# Mutating a nanobody against a tetratricopeptide repeat protein

The target, a tetratricopeptide repeat protein from Bacteroidales: MEARYNNIRTLISEEKLEQAIKEIDEIIAQDANQDIAYYLKGNVFRKQQDWQNAINNYSLAIEINPSSPAKDARDMCIEILNFYNTDMYNH

The starting nanobody: QVQLQESGGGLVQAGGSLRLSCKASGIIFSLADTTWYRQAPGKERELVALILDDGKTMTVDSVKGRFTISRDNVQNTVYLEMNNLKPEDTAVYYCNAFSDLEPGSYWGQGTQVTVSS

Here is the predicted structure of the unmutated complex.
Amino acid sequence: MEARYNNIRTLISEEKLEQAIKEIDEIIAQDANQDIAYYLKGNVFRKQQDWQNAINNYSLAIEINPSSPAKDARDMCIEILNFYNTDMYNH
Amino acid sequence: QVQLQESGGGLVQAGGSLRLSCKASGIIFSLADTTWYRQAPGKERELVALILDDGKTMTVDSVKGRFTISRDNVQNTVYLEMNNLKPEDTAVYYCNAFSDLEPGSYWGQGTQVTVSS
Repeated sequence: MEARYNNIRTLISEEKLEQAIKEIDEIIAQDANQDIAYYLKGNVFRKQQDWQNAINNYSLAIEINPSSPAKDARDMCIEILNFYNTDMYNH
Repeated sequence: QVQLQESGGGLVQAGGSLRLSCKASGIIFSLADTTWYRQAPGKERELVALILDDGKTMTVDSVKGRFTISRDNVQNTVYLEMNNLKPEDTAVYYCNAFSDLEPGSYWGQGTQVTVSS
């Protein structure tokens, strides 16, 4: 399992996001209680700057594991969304 | 082993300038999202500025036009340039990095900035 997650981390860093999502979704299909899988899926959406989907996946990771590193990542994404919401003309 | 080290804090008079540095070992800042936070006594930690791995930056309204975040990929260092400092900027400033390769969120120990009137 750890080697599989390391491969996914490498795919994300290389911008091979479609391959990363495919691998993550296979893990979730086998075991939907893997907090690291949702954290990595959030990282994919964060690299796409899809802040809402990043937040959604980080939230799933935190529900499973309150000590997940997704907590800090989600806080950052929320601050970015709040920035856009308070500046309706900045796009 | 990941380690973040802030430096450049100190005592400065209002209207002055400081440049904070966050130097990393064990992660590569060009592959990370990096954030400066600050925490004043008795207050919650708040985001000040961020720089994404693609180089996009954001600063919060309270420091917009006064603070600038930047990154030097050769030195593997993130900076926070602080100009026109005000007493309300007094806080401990923390560097935070989030990297895909070394998973997790990493924090420095903080550097004190004190702005006197």

The site is mostly helical. It includes a basic pair, Arg46 and Lys47, a loop bearing Gln49, and a hydrophobic stretch of Trp51, Met76, Ile80, Phe83 and Tyr84. Residues are numbered sequentially along each chain, not by an antibody scheme.

All structures and effects here come from computation, not experiment. Each variant is made from the current lead, the best design so far, and compared with it.

## L50Q

The nanobody's Leu50, in CDR2, rests against the target's Ile80. What is the net effect of glutamine here? A predicted loss in binding. No reliable pose emerges, perhaps because a polar amide is a poor partner for isoleucine.

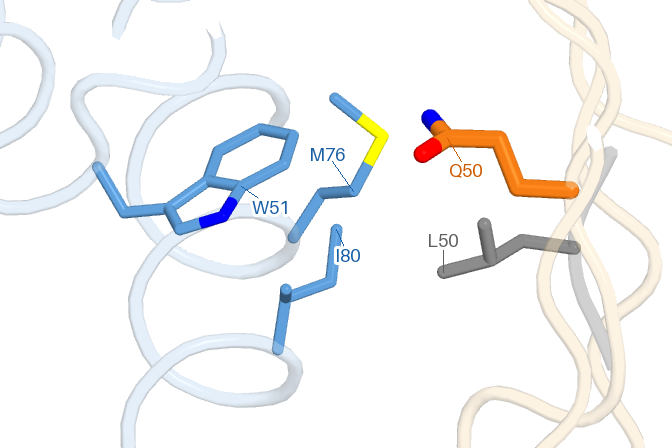
L50Q near the target's Trp51, Met76 and Ile80, with the old side chain gray, the new one orange and target residues blue. These views use one predicted model apiece and draw its polar contacts as dashes; the description keeps to bonds found in a majority of the models.

## F98G

Phe98, in CDR3, lies against the target's Tyr39, Asn43, Arg46 and Ala73. Does the glycine variant hold on more tightly? The prediction says yes, and it becomes the current lead.

Gly98 makes no steady contact, but the pose shifts. The nanobody's Leu101 trades the target's Ser13 for Ile12, and takes over from Gly104 in making a backbone hydrogen bond to Tyr39. Removing the ring probably lets the loop settle differently.

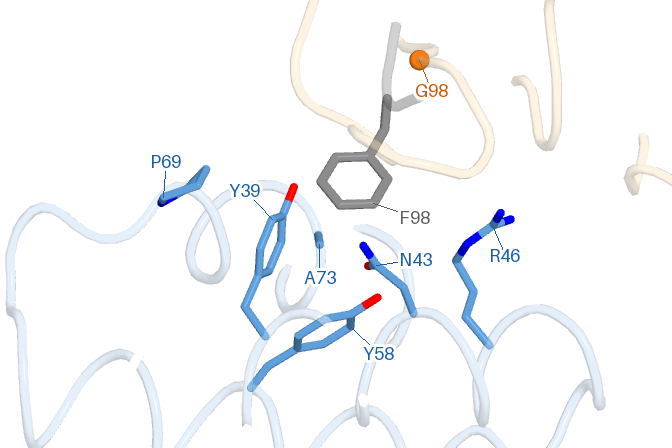
F98G with the target's Tyr39, Asn43, Arg46 and Ala73.

## S105V

Ser105, in CDR3, only grazes the target's Asp72. How does binding fare with valine? It is predicted to be impaired, and the complex cannot be placed with confidence. A branched, nonpolar group may fit badly beside the carboxylate.

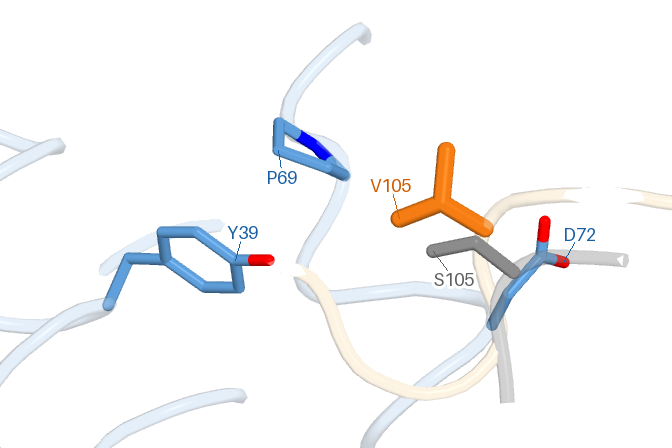
S105V near the target's Tyr39, Pro69 and Asp72.

## P103F

In the current lead, CDR3's Pro103 sits against the target's Asn43, Arg46 and Ala73, all former neighbours of Phe98. What does phenylalanine do here overall? The model predicts weaker binding and finds no dependable pose. The spot may need proline's compactness or its rigid backbone.

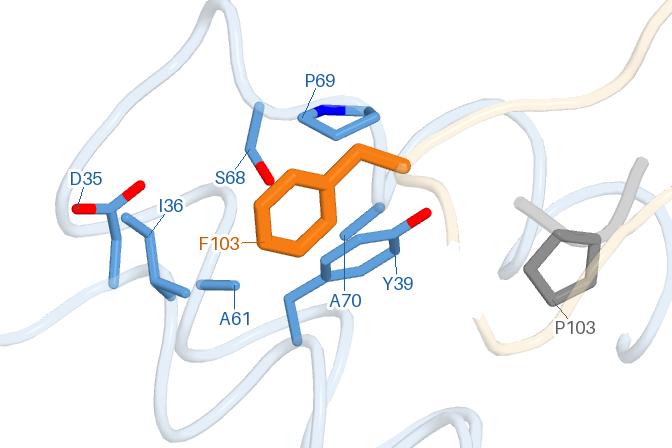
P103F laid onto the earlier design's pose, near the target's Ile36, Tyr39 and Pro69.

## L52Y

Leu52, in CDR2, leans on the target's Trp51. Does tyrosine give a firmer hold? Seemingly not: the predicted grip loosens sharply, leaving no trustworthy pose. The ring may be too bulky for the space beside the tryptophan.

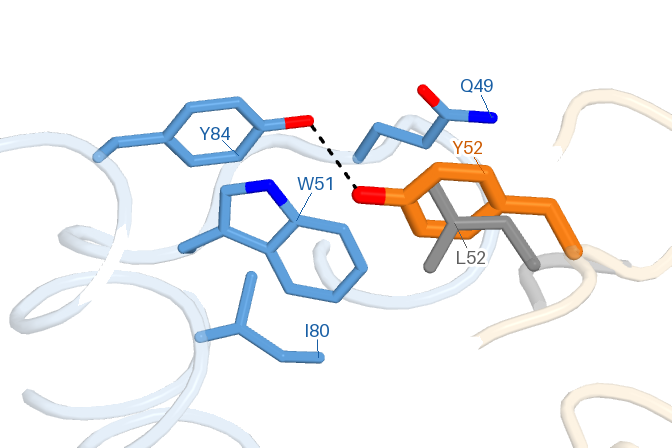
L52Y with the target's Gln49, Trp51, Ile80 and Tyr84.

## L101I

CDR3's Leu101 touches the target's Arg9 and Ile12, while its backbone hydrogen-bonds to Tyr39 and Asn43. What is the outcome with isoleucine? Predicted binding is essentially unchanged, so leucine stays.

Ile101 keeps all these contacts, though the framework's Tyr37 leaves the target's Glu79. The isomers offer similar nonpolar bulk, and the hydrogen bonds do not involve the side chain.

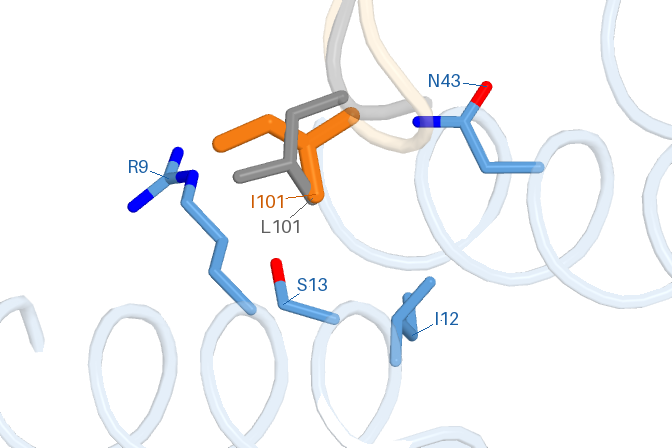
L101I among the target's Arg9, Ile12, Ser13 and Asn43.

## D53E

Asp53, in CDR2, forms a salt bridge with the target's Lys47. What is the net effect of lengthening it to glutamate? A predicted gain, and D53E joins F98G in the current lead.

Glu53 pairs with both Arg46 and Lys47. The extra methylene plausibly brings the same negative charge within reach of both.

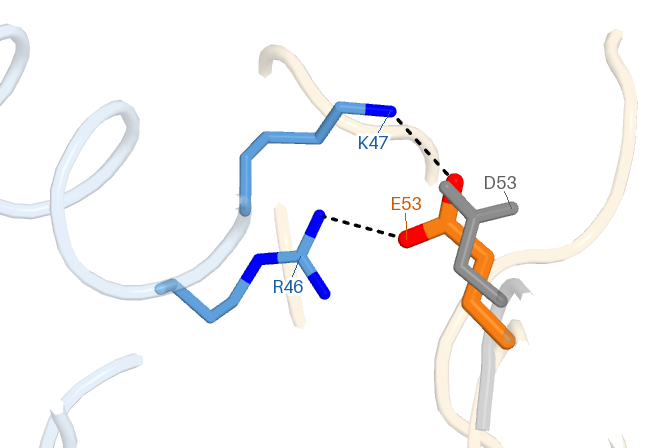
D53E beside the target's Arg46 and Lys47.

## M58K

Met58, in CDR2, lies across the target's Phe83 and Tyr84. Does the lysine variant grip more tightly? By prediction, much more tightly, so M58K is carried forward too.

Lys58 touches the same rings. Elsewhere, the nanobody's Asp33 gains contact with the target's Met76, and Leu52 with Gln49, while Asp100 loses its salt bridge to Arg46 and its packing against Lys47. Lysine can lay its hydrocarbon stem on aromatic rings and keep its charge in water, but the contacts do not explain so large a gain.

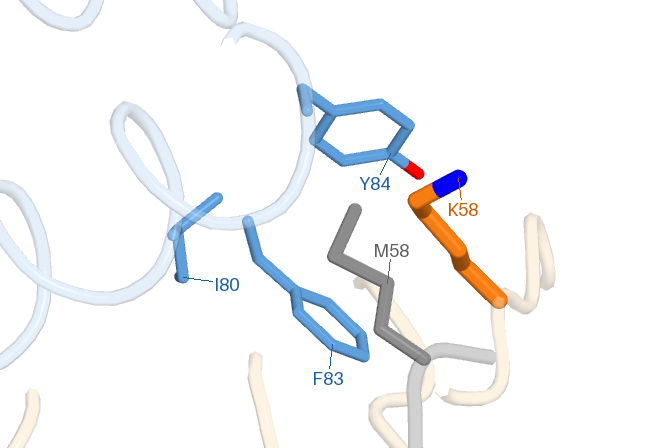
M58K with the target's Ile80, Phe83 and Tyr84.

## T57Y

Thr57, in CDR2, has no lasting contact with the target. How does binding respond to tyrosine? The computed binding weakens, and threonine stays.

Tyr57 makes no steady contact either. The nanobody's Asp33 swaps the target's Met76 for Ile80, Leu52 leaves Gln49, and Asp100 regains its Arg46 salt bridge. Any effect is probably indirect.

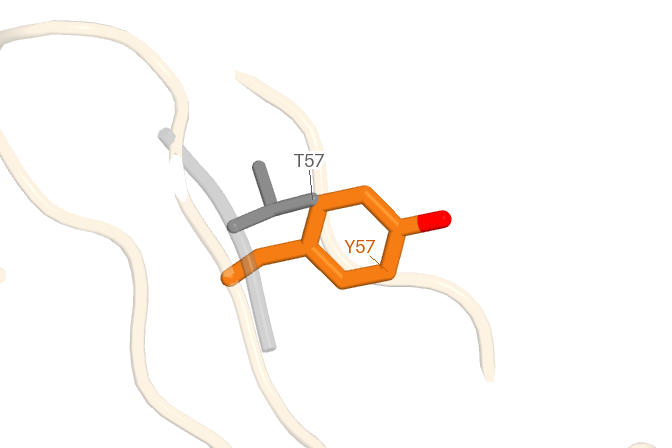
T57Y, with no target residue close enough to be drawn.

## G104N

Gly104, in CDR3, brushes the target's Asp72 and Met76. What does asparagine do to binding overall? It brings a large predicted loss.

Asn104 presses against both residues, and the nanobody's Trp107 gains a hydrogen bond to Asp72, but Tyr37 loses the target's Glu79 and Leu52 loses Gln49. A side chain here may nudge the interface out of position, or restrict a turn that needs glycine.

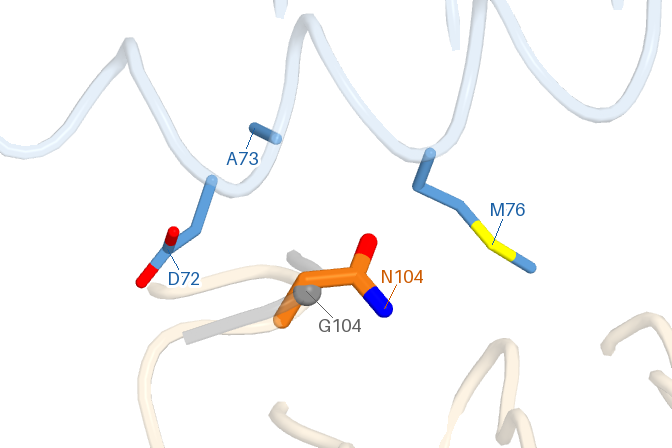
G104N near the target's Asp72, Ala73 and Met76.

## P103Y

The nanobody's Pro103 still nestles against the target's Asn43, Arg46 and Ala73. Does tyrosine tighten the hold? Seemingly not, as the modelled grip is far looser.

Tyr103 gives up Ala73 but hydrogen-bonds to Lys47 and, through a backbone interaction, to Arg46. The nanobody's Asp33, Leu47 and Leu52 each lose a contact. As with phenylalanine, a large ring seems a poor substitute for proline, even with new hydrogen bonds.

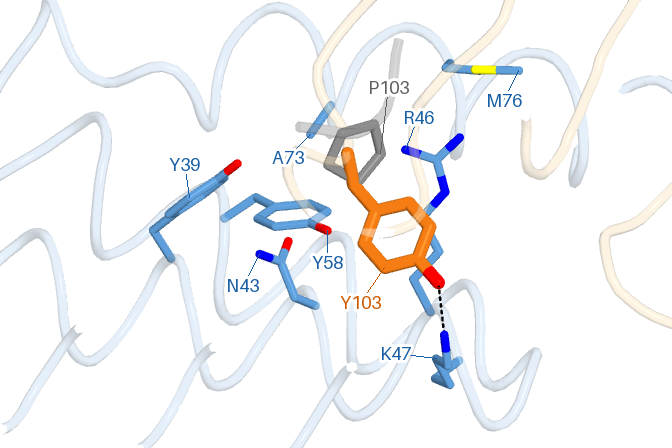
P103Y with the target's Asn43, Arg46, Lys47 and Ala73.

## L50R

The nanobody's Leu50 now rests on the target's Ile80, Phe83 and Tyr84. What is the outcome with arginine? Predicted binding is severely impaired, with no convincing pose. Together with L50Q, this suggests the patch disfavors polar groups at this position, charged or not.

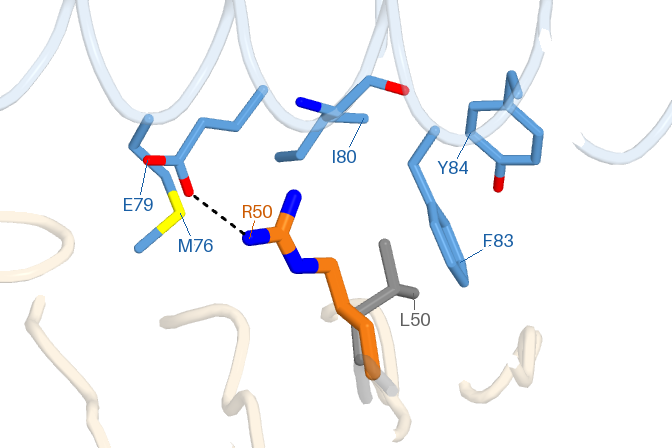
L50R near the target's Glu79, Ile80, Phe83 and Tyr84.

## K58Y

The nanobody's Lys58 spans the target's Phe83 and Tyr84. What is the net effect of tyrosine? A steep predicted loss.

The new ring reaches only Phe83, and the Met76 and Gln49 contacts that arrived with M58K disappear. A flexible chain may span both target rings more easily, although methionine did so too, so shape alone cannot explain lysine's advantage.

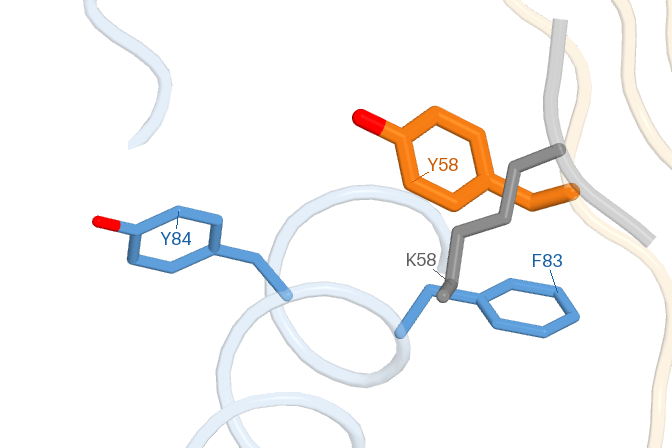
K58Y beside the target's Phe83 and Tyr84.

## D33L

Asp33, in CDR1, forms a salt bridge with the target's Arg46 and touches Met76. Does the leucine variant hold on better? Apparently not; its computed grip is much weaker.

Leu33 packs against Arg46, Trp51, Met76 and Ile80, but the salt bridge is gone, as is the hydrogen bond from the nanobody's Lys56 to the target's Gln49. Extra nonpolar contact probably cannot make up for taking a counter-charge away from Arg46.

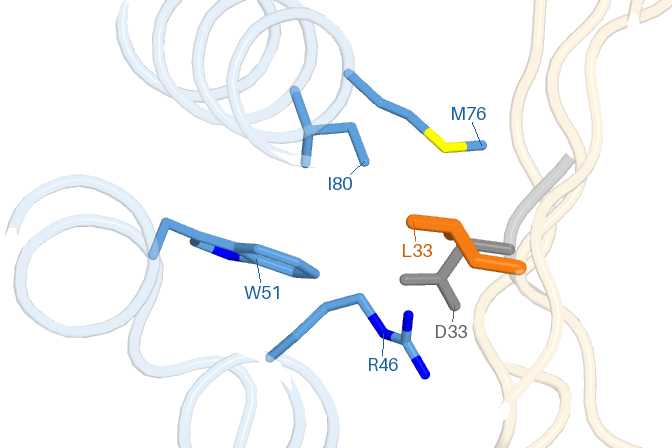
D33L among the target's Arg46, Trp51, Met76 and Ile80.

## S105N

The nanobody's Ser105 remains at the fringe of the target's Asp72. How does binding fare with asparagine? It is predicted to suffer badly.

Asn105 only skims Pro69, Asp72 and Ala73, and the nanobody's Asp33 loses Met76. Since nonpolar valine and polar asparagine both do worse, serine's small size may be what counts, though these faint contacts hardly explain such a drop.

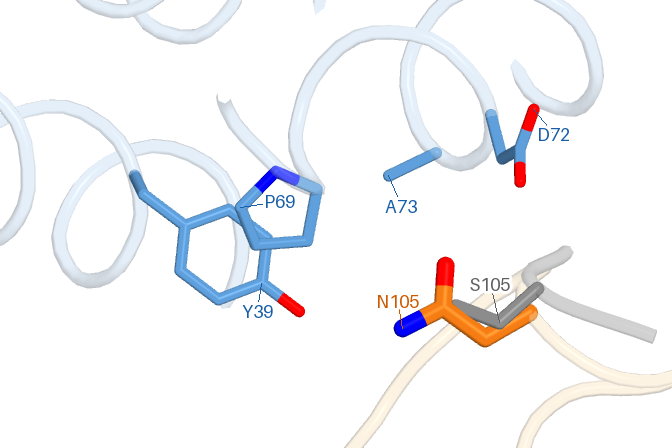
S105N near the target's Pro69, Asp72 and Ala73.

## A32R

Ala32, in CDR1, makes glancing contact with the target's Arg46. What does arginine do here overall? Modelled binding falls heavily, and the pose is uncertain. A long, positive side chain near Arg46 and Lys47 likely brings repulsion, crowding or both.

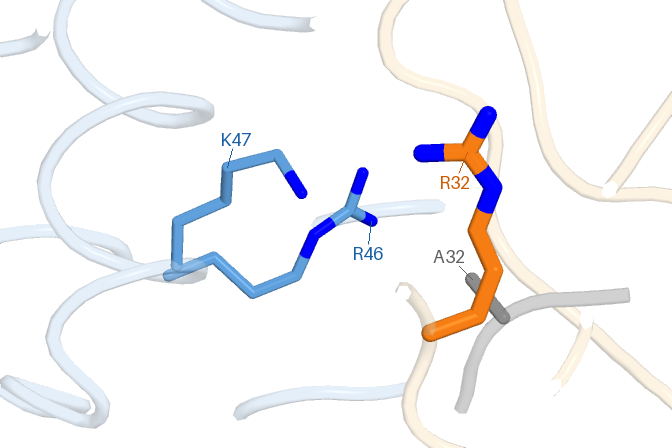
A32R beside the target's Arg46 and Lys47.

## T59Y

Thr59, in CDR2, just reaches the target's Phe83. Does tyrosine strengthen the hold? Seemingly not: the predicted grip stays similar, and threonine is kept. Tyr59 is just as marginal against Phe83, so its added bulk probably lies outside the interface.

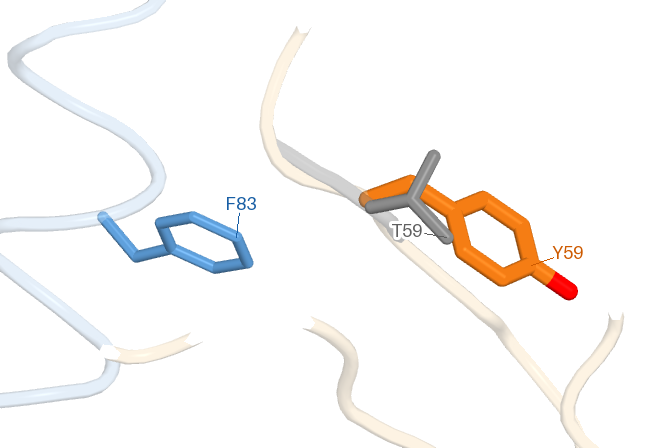
T59Y near the target's Phe83.

## L52F

The nanobody's Leu52 now fits among the target's Gln49, Trp51, Ile80 and Tyr84. What is the outcome with phenylalanine? Predicted binding is greatly impaired.

Phe52 keeps the hydrophobic neighbours but loses Gln49, and the nanobody's Lys56 loses its hydrogen bond to that residue. With tyrosine also faring poorly, the likely problem is the ring's size and shape, not a hydroxyl.

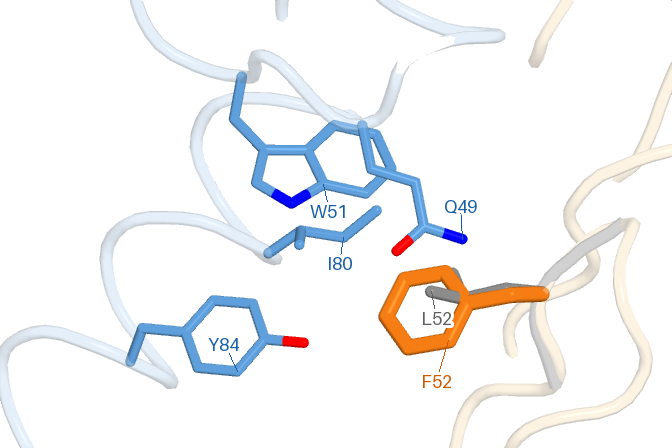
L52F with the target's Gln49, Trp51, Ile80 and Tyr84.

## What this target wants

The best design is F98G/D53E/M58K, which has a confidently modelled interface and is predicted to bind far better than the starting nanobody.

Its sequence: QVQLQESGGGLVQAGGSLRLSCKASGIIFSLADTTWYRQAPGKERELVALILEDGKTKTVDSVKGRFTISRDNVQNTVYLEMNNLKPEDTAVYYCNAGSDLEPGSYWGQGTQVTVSS

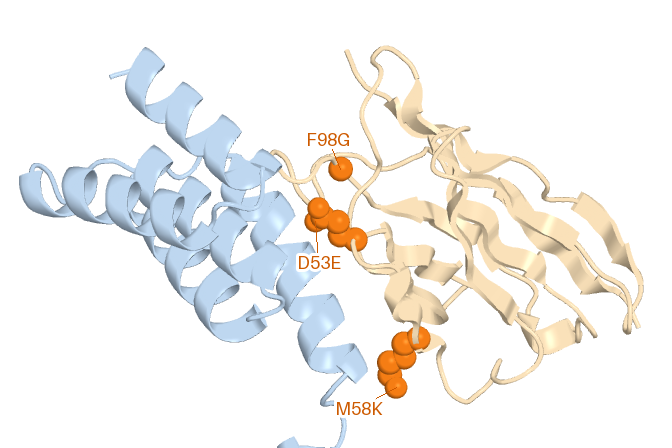
The final complex, with the target pale blue, the nanobody pale orange and the changed positions of F98G/D53E/M58K as orange spheres.

The predictions favor acidic side chains facing the target's Arg46 and Lys47. The nanobody's Asp33 pairs with Arg46, Asp100 with Lys47, and Glu53 with both, despite lying near the target's Glu15. Removing the acid at 33 or adding arginine at 32 is disfavored.

Against the target's Trp51, Ile80, Phe83 and Tyr84, they favor leucine at nanobody positions 50 and 52, with lysine at 58. Avoid polar groups at 50 and aromatic rings at 52 or 58. The nanobody's Asp54 and Lys56 border this patch with hydrogen bonds to the target's Gln49, though neither was varied.

In CDR3, the predictions favor compact residues: glycine at 98 and 104, proline at 103 and serine at 105. Position 101 accepts leucine or isoleucine against the target's Arg9 and Ile12, while its backbone bonds to Tyr39 and Asn43. Added bulk is a poor bet at this site: every aromatic ring introduced leaves predicted binding similar or worse.